# Designing a minibinder for a SAM domain-containing protein

The target is a SAM domain-containing protein from Heterotremata.

Target sequence: MKLLPSQSPADNKPETQPVTDTCQTPRPRGKLARPKPCYQWTTADVQKWFKRHFSDYFQLYAHLFTSNDITGKALVRISEGTLLRMGIKNPEHLEAIWREILKLRLKADIQEMKEIEMSAVI

Starting binder sequence: QLYIEIRDDEDDMILRLSRRDNRLVAEIRGGDESISIDMTDPDENGEVRFRIRIEASDGTVIEREYFNLPENERILRRFNRRRESVDRLLQ

Modelled complex:
């Protein structure tokens, strides 16, 4: 019998925030609710991202990302070859998905370099 | 193609990529902030120069330049991945 809820996303989910100002989430990311960085994305966030950019391919491939537990952290480290081995075999689809992943990775890398440089200067 | 602008509806940041002669430029701009990286192609000796320019929201400007030195080998491998990504996206 498997049905173990070990993968339940119930941690920290019941955050009862006051109604006065809901921009204060469990951990503030700046002053207001700005988008969280890709490396913090859950599998659900990855699904939203995939749906937004690839609504036409969603039914074909979205399940590959959930079945392989692809979080944002995994997404920015994944190789094109891994996408192929996961089952994205159409060359045109693979290229389109890979290019979107490269955009995410590049943005994350540039932001990380900014953080390093800002921390080195007083 | 020599220029591309990348926007995301859920992100105020705009990513701009361009190639000028033997240089690749990647810029993120959002609000009053910007980050720009300027990467040269390897020269005859395989040397690469990277420049980073940051304009912070308070007006602070930070500029750094990195050169292809042996002690920077691991950093340079990371920057080379960025160059490949920019070139791939400009195609």

All structures and binding effects described here are predicted by computation, and none is measured in a laboratory.

## The binder's helix and sheet

Problem: Trial 1 applies R64M+L89P to the reference, the best design so far, which is initially the starting binder. The binder's Arg64 forms a salt bridge with target Glu117. Its helical Leu89 lies against target Arg99, Leu102 and Lys103, with a backbone hydrogen bond to Arg99. Would this variant be a stronger or a weaker candidate?

Solution: Far weaker, by prediction, and it has no reliable bound position. Methionine cannot form the salt bridge and proline tends to disrupt helices, so either mutation could be responsible.

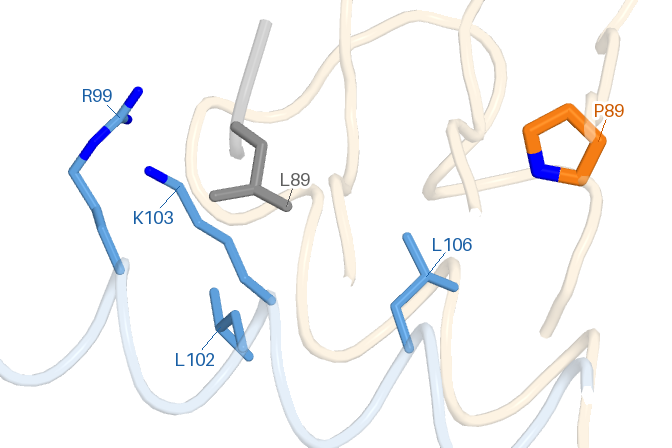
L89P on the reference pose near target Arg99, Leu102, Lys103 and Leu106, with the old side chain gray, the new one orange and target residues blue. The close-ups each come from a single predicted structure, whose polar contacts are dashed; the description keeps to bonds found in a majority of the models.

Problem: The binder's Leu17, on strand 2, rests against target Leu106. What happens to binding with L17I in trial 2?

Solution: Predicted binding deteriorates. Ile17 only grazes Leu106, and new contacts elsewhere do not compensate. Isoleucine branches closer to the backbone, which probably leaves it short of leucine's reach.

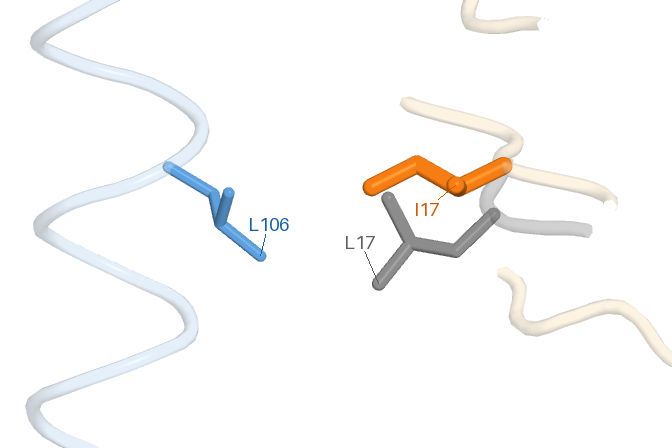
L17I beside target Leu106.

Problem: On the binder, Ala26 of strand 3 just brushes target Ile110, while Ile35 of strand 4 sits against target Ile110 and Lys114. Does A26W+I35E, in trial 3, reduce predicted affinity?

Solution: Yes, it seems to fall sharply. Both new residues make only marginal contact, and the binder's Leu17 and Ile37 lose their partners, target Leu106 and Ile110. A bulky ring may crowd the sheet, or a charge may be unwelcome beside hydrophobic Ile110. The trial cannot separate these effects.

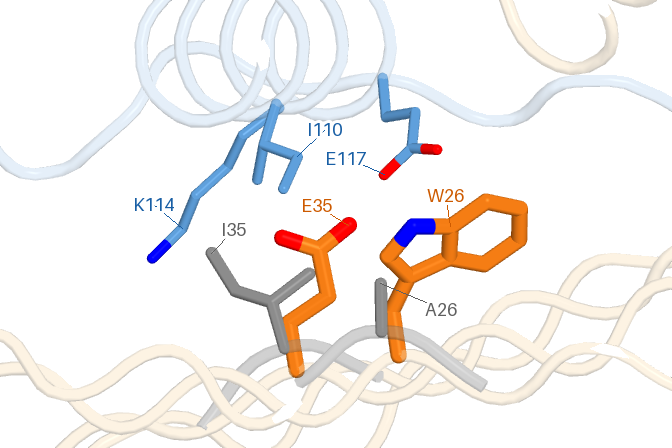
I35E and A26W near target Ile110, Lys114 and Glu117, with the old binder laid onto the new pose.

Problem: Trial 4 makes A26I+S57A. The binder's Ala26 hardly reaches target Ile110, and its loop residue Ser57 has no consistent partner. Does the pair improve or worsen binding?

Solution: Neither; the prediction looks neutral, and the reference stays. Ile26 meets target Leu106 and Ile110, while Ala57 remains uninvolved. Isoleucine apparently fits, but added contact need not bring a gain.

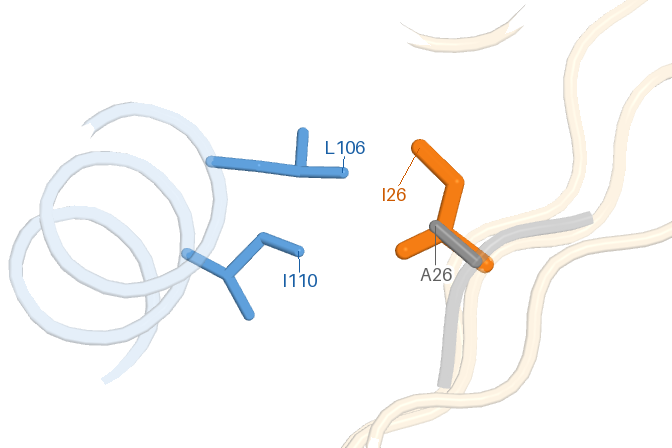
A26I near target Leu106 and Ile110, with the old binder laid onto the new pose.

## Around target Glu117 and Lys114

Problem: Imagine that the binder differs from the reference only by R64Y, as in trial 5. Its Arg64, on strand 6, lies along target Glu117 and pairs with its charge. How would affinity compare?

Solution: Predicted affinity is much lower, and the binder cannot be placed with confidence. As in trial 1, the positive charge is gone, which suggests that this salt bridge helps anchor the complex.

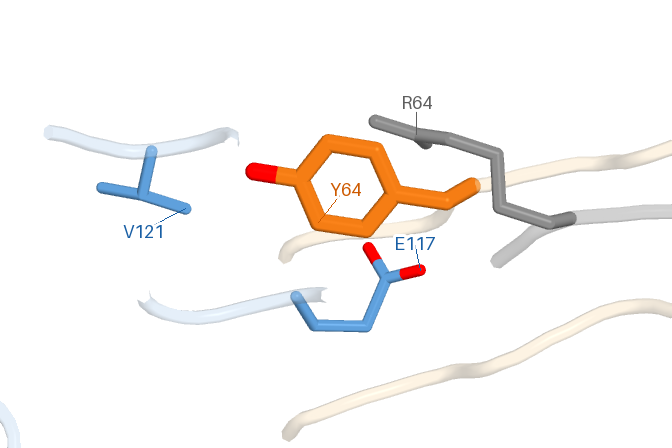
R64Y near target Glu117 and Val121.

Problem: The binder's Glu33, on strand 4, makes a salt bridge to target Lys114. Does E33L, in trial 6, hurt binding?

Solution: Yes, it is predicted to hurt badly, and no dependable binding arrangement emerges. Leucine cannot pair with the lysine, so this part of the interface probably needs a complementary charge.

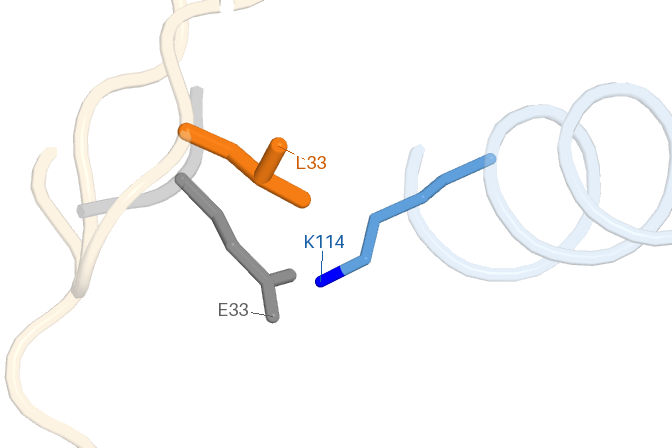
E33L beside target Lys114.

Problem: Trial 7 combines L17V+I54D. The binder's Leu17 touches target Leu106, and its Ile54, on strand 5, lies against target Lys114 and Glu117. Would this be a stronger or a weaker candidate?

Solution: Much weaker, the prediction suggests. The binder shifts, and Val17 has no lasting contact. Asp54 pairs with target Lys114 but approaches the similarly charged Glu117, and binder Glu33 loses its own bridge to Lys114. Shortened reach and charge repulsion may both contribute.

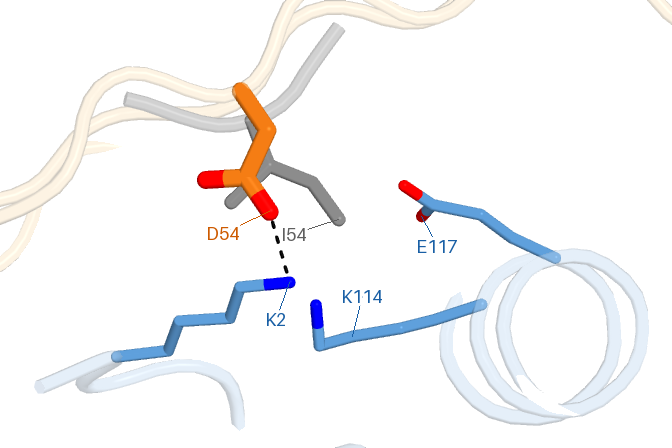
I54D near target Lys2, Lys114 and Glu117, with the old binder laid onto the new pose.

## Along the target helix from Arg99 to Met113

Problem: The binder's Ile28, on strand 3, contacts target Lys107 and Ile110. What happens to binding with I28S in trial 8?

Solution: Binding is expected to deteriorate. Ser28 keeps no stable hold on the target, probably because it is too short to cover Ile110.

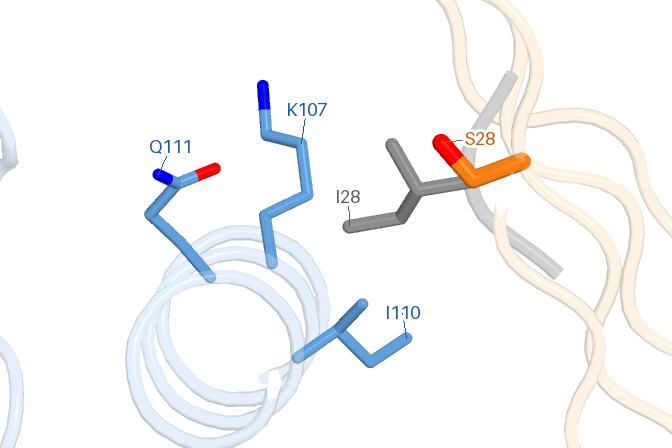
I28S near target Lys107, Ile110 and Gln111.

Problem: Trial 9 puts R82K+L89Q into the binder's helix. Arg82 lies against target Leu106, Asp109 and Met113, and Leu89 against target Arg99, Leu102 and Lys103. Does the pair reduce affinity?

Solution: Yes, predicted affinity decreases, and the binder moves. Lys82 forms salt bridges with target Asp109 and Glu112 but leaves Leu106. Gln89 meets target Arg105 in place of its old partners and loses the backbone hydrogen bond. The new charge pairs apparently cannot offset these losses, though neither mutation can be singled out.

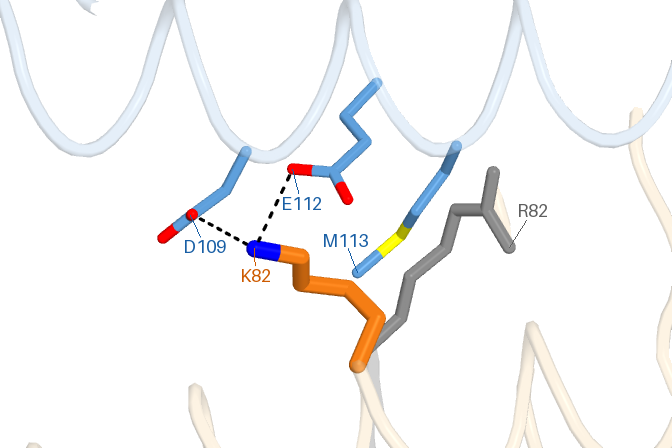
R82K near target Asp109, Glu112 and Met113, with the old binder laid onto the new pose.

Problem: Trial 10 makes L89V alone, replacing the binder leucine that nestles among target Arg99, Leu102 and Lys103. Does it improve or worsen binding?

Solution: It worsens modelled binding. Val89 retains the backbone hydrogen bond and touches target Leu102 and Lys103, but no longer rests against Arg99. Together with the proline and glutamine variants, this suggests a need for a hydrophobic residue of leucine's length that suits a helix.

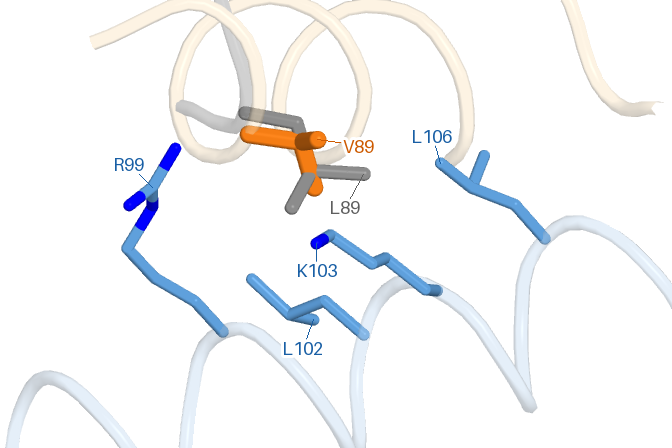
L89V near target Arg99, Leu102, Lys103 and Leu106, with the old binder laid onto the new pose.

## The sheet facing target Ile110 to Met118

Problem: Suppose the only mutation is I37V, as in trial 11. The binder's Ile37, on strand 4, touches target Ile110. How would affinity compare with the reference?

Solution: Predicted affinity is roughly unchanged, and the mutation is not kept. Val37 still reaches Ile110, so the missing methyl group seems dispensable.

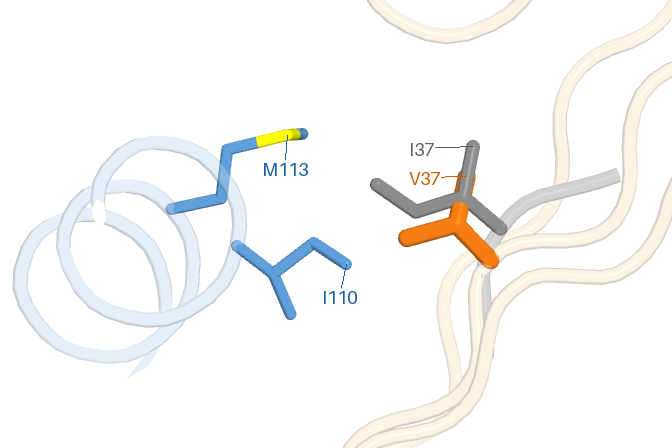
I37V near target Ile110 and Met113.

Problem: The binder's Ile54 sits against target Lys114 and Glu117. Does I54Y, in trial 12, hurt binding?

Solution: Yes, according to the prediction. Tyr54 keeps target Lys114 but trades Glu117 for Met118, and binder Arg64 loses its salt bridge to Glu117. The large ring probably disturbs that neighboring pair.

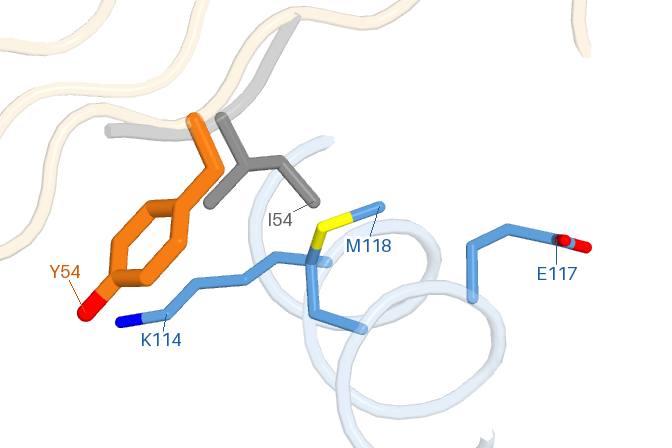
I54Y near target Lys114, Glu117 and Met118.

Problem: Trial 13 replaces the same isoleucine, next to target Lys114 and Glu117, through I54M. Would this make a stronger or a weaker candidate?

Solution: Weaker, the modelling indicates. Met54 keeps both partners and adds target Met118, so the contacts do not explain the decline. Since the aspartate and tyrosine variants also fall behind, isoleucine's compact, strand-favoring shape may matter.

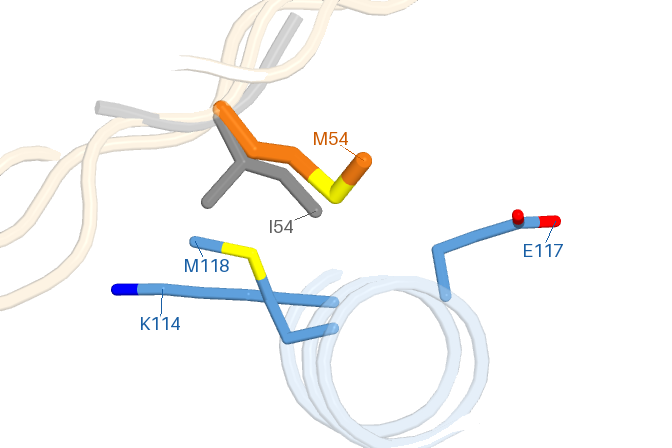
I54M near target Lys114, Glu117 and Met118.

Problem: Trial 14 brings A26I+I28R to the binder's strand 3. Ala26 skims target Ile110, while Ile28 lies against target Lys107 and Ile110. What happens to binding?

Solution: Predicted binding improves, and this variant becomes the reference. Both new residues contact Ile110, and Arg28 hydrogen-bonds to target Gln111, although it also nears the positive Lys114. Unlike serine, arginine has a long stem to cover Ile110 and a polar tip that reaches beyond it. The neutral result with A26I in trial 4 points toward Arg28, but I28R is never tested alone.

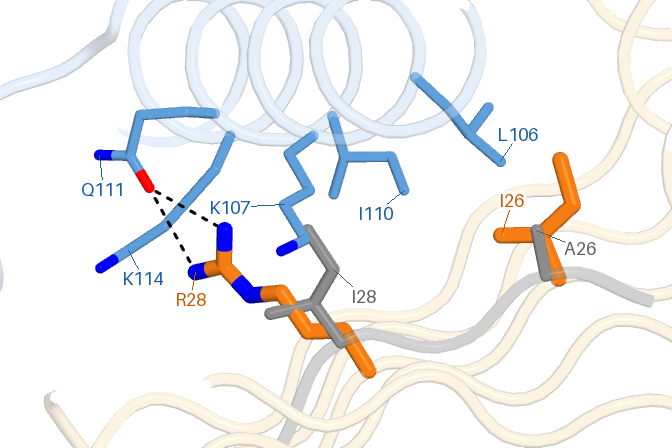
I28R and A26I near target Leu106, Lys107, Ile110, Gln111 and Lys114.

Problem: In the new reference, the binder's Ile52 on strand 5 touches target Met113 and Glu117. Does I52V, in trial 15, reduce predicted affinity?

Solution: No, affinity seems to increase, and I52V joins A26I+I28R in the reference. Val52 contacts only Met113. The binder shifts, bringing its Ile35 and Tyr66 onto Met113 too, while its Ile26 leaves target Ile110. The smaller side chain may let the sheet settle more closely around the methionine.

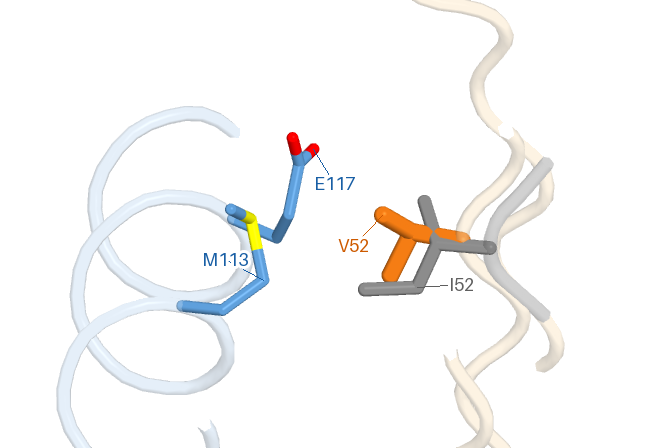
I52V near target Met113 and Glu117.

## The pocket around target Met113

Problem: Trial 16 makes F79Y+S85T in the binder's helix. Phe79 rests on target Asp109 and Met113, and Ser85 on target Leu102. Does the pair improve or worsen binding?

Solution: It is predicted to worsen it. Thr85 keeps its partner, while Tyr79 stays on Met113, leaves Asp109 and hydrogen-bonds to target Glu117. The binder shifts, and its Ile35 and Phe50 come away from Met113. The new bond may cost hydrophobic contact, though an effect of S85T cannot be excluded.

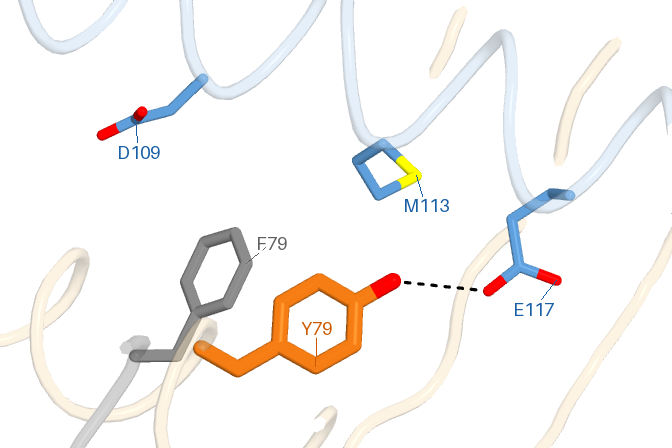
F79Y near target Asp109, Met113 and Glu117.

Problem: Imagine instead D11N+F79Y, as in trial 17. The binder's loop residue Asp11 touches target Pro35, and its Phe79 touches target Asp109 and Met113. How would affinity compare with the reference?

Solution: It is computed to be lower. Asn11 scarcely meets Pro35, and Tyr79 again bonds to target Glu117 as the binder shifts and its Ile35 and Phe50 release Met113. The repeated pattern makes the tyrosine the likely cause, although neither trial isolates it.

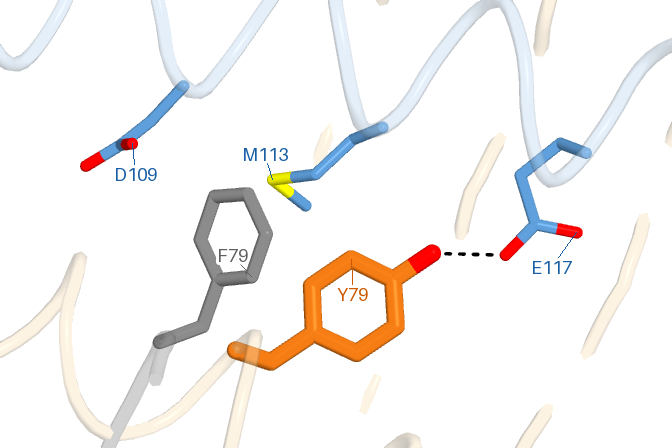
F79Y, from the D11N+F79Y variant, near target Asp109, Met113 and Glu117.

Problem: The binder's Ile35 now spans target Ile110, Met113 and Lys114. Does I35V, in trial 18, hurt binding?

Solution: Yes, predicted binding suffers. Val35 keeps Ile110 and Lys114 but loses Met113. The methyl group that could be spared at binder position 37 seems necessary here to reach the methionine.

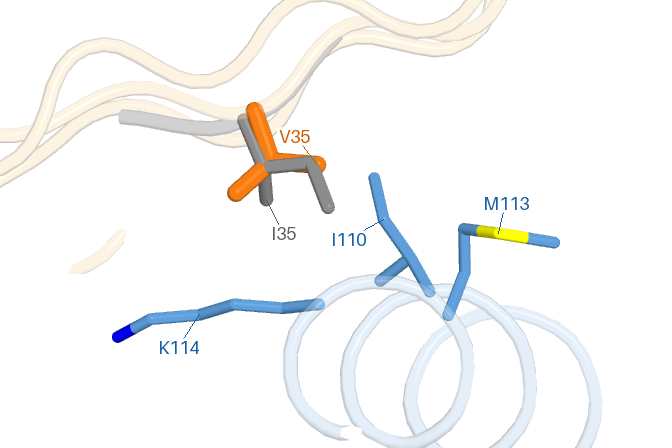
I35V near target Ile110, Met113 and Lys114.

## What this target wants from a binder

The best design is that of trial 15, carrying A26I+I28R+I52V. It is predicted to bind far better than the starting binder, with a confidently modelled interface.

Final binder sequence: QLYIEIRDDEDDMILRLSRRDNRLVIERRGGDESISIDMTDPDENGEVRFRVRIEASDGTVIEREYFNLPENERILRRFNRRRESVDRLLQ

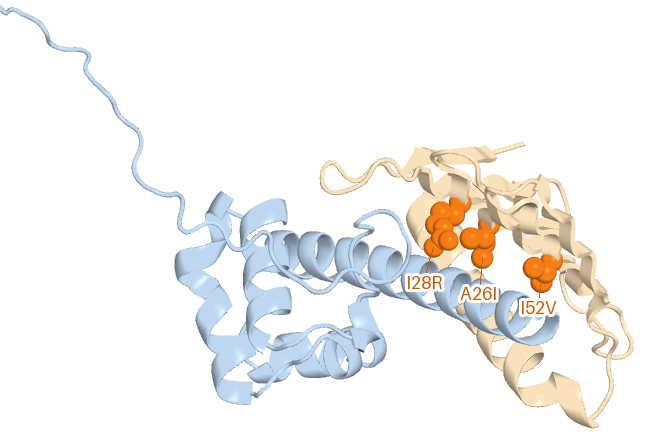
The final complex, with the target pale blue, the binder pale orange and the side chains that differ from the start shown as orange spheres.

The predictions favor a closely fitted hydrophobic surface along the target helix bearing Leu102, Leu106, Ile110 and Met113. On the binder, that means leucine at 17 and 89, isoleucine at 35 and 54, valine at 52 and probably phenylalanine at 79. Position 37 accepts isoleucine or valine, at least in the starting design.

Around that surface, they favor keeping binder Glu33 opposite target Lys114 and binder Arg64 opposite target Glu117. Binder position 28 appears to need enough length to cover target Ile110, and arginine there, alongside Ile26, also reaches target Gln111.

They argue against removing those salt bridges, losing reach at binder positions 17, 28, 35 or 89, and putting longer or bulkier residues at 54. Acidic residues at 35 or 54 and tyrosine at 79 also look unfavorable, though these appear only in paired mutations. A new polar contact seems to be a poor trade when it loosens the binder's hydrophobic fit around target Leu106, Ile110 or Met113.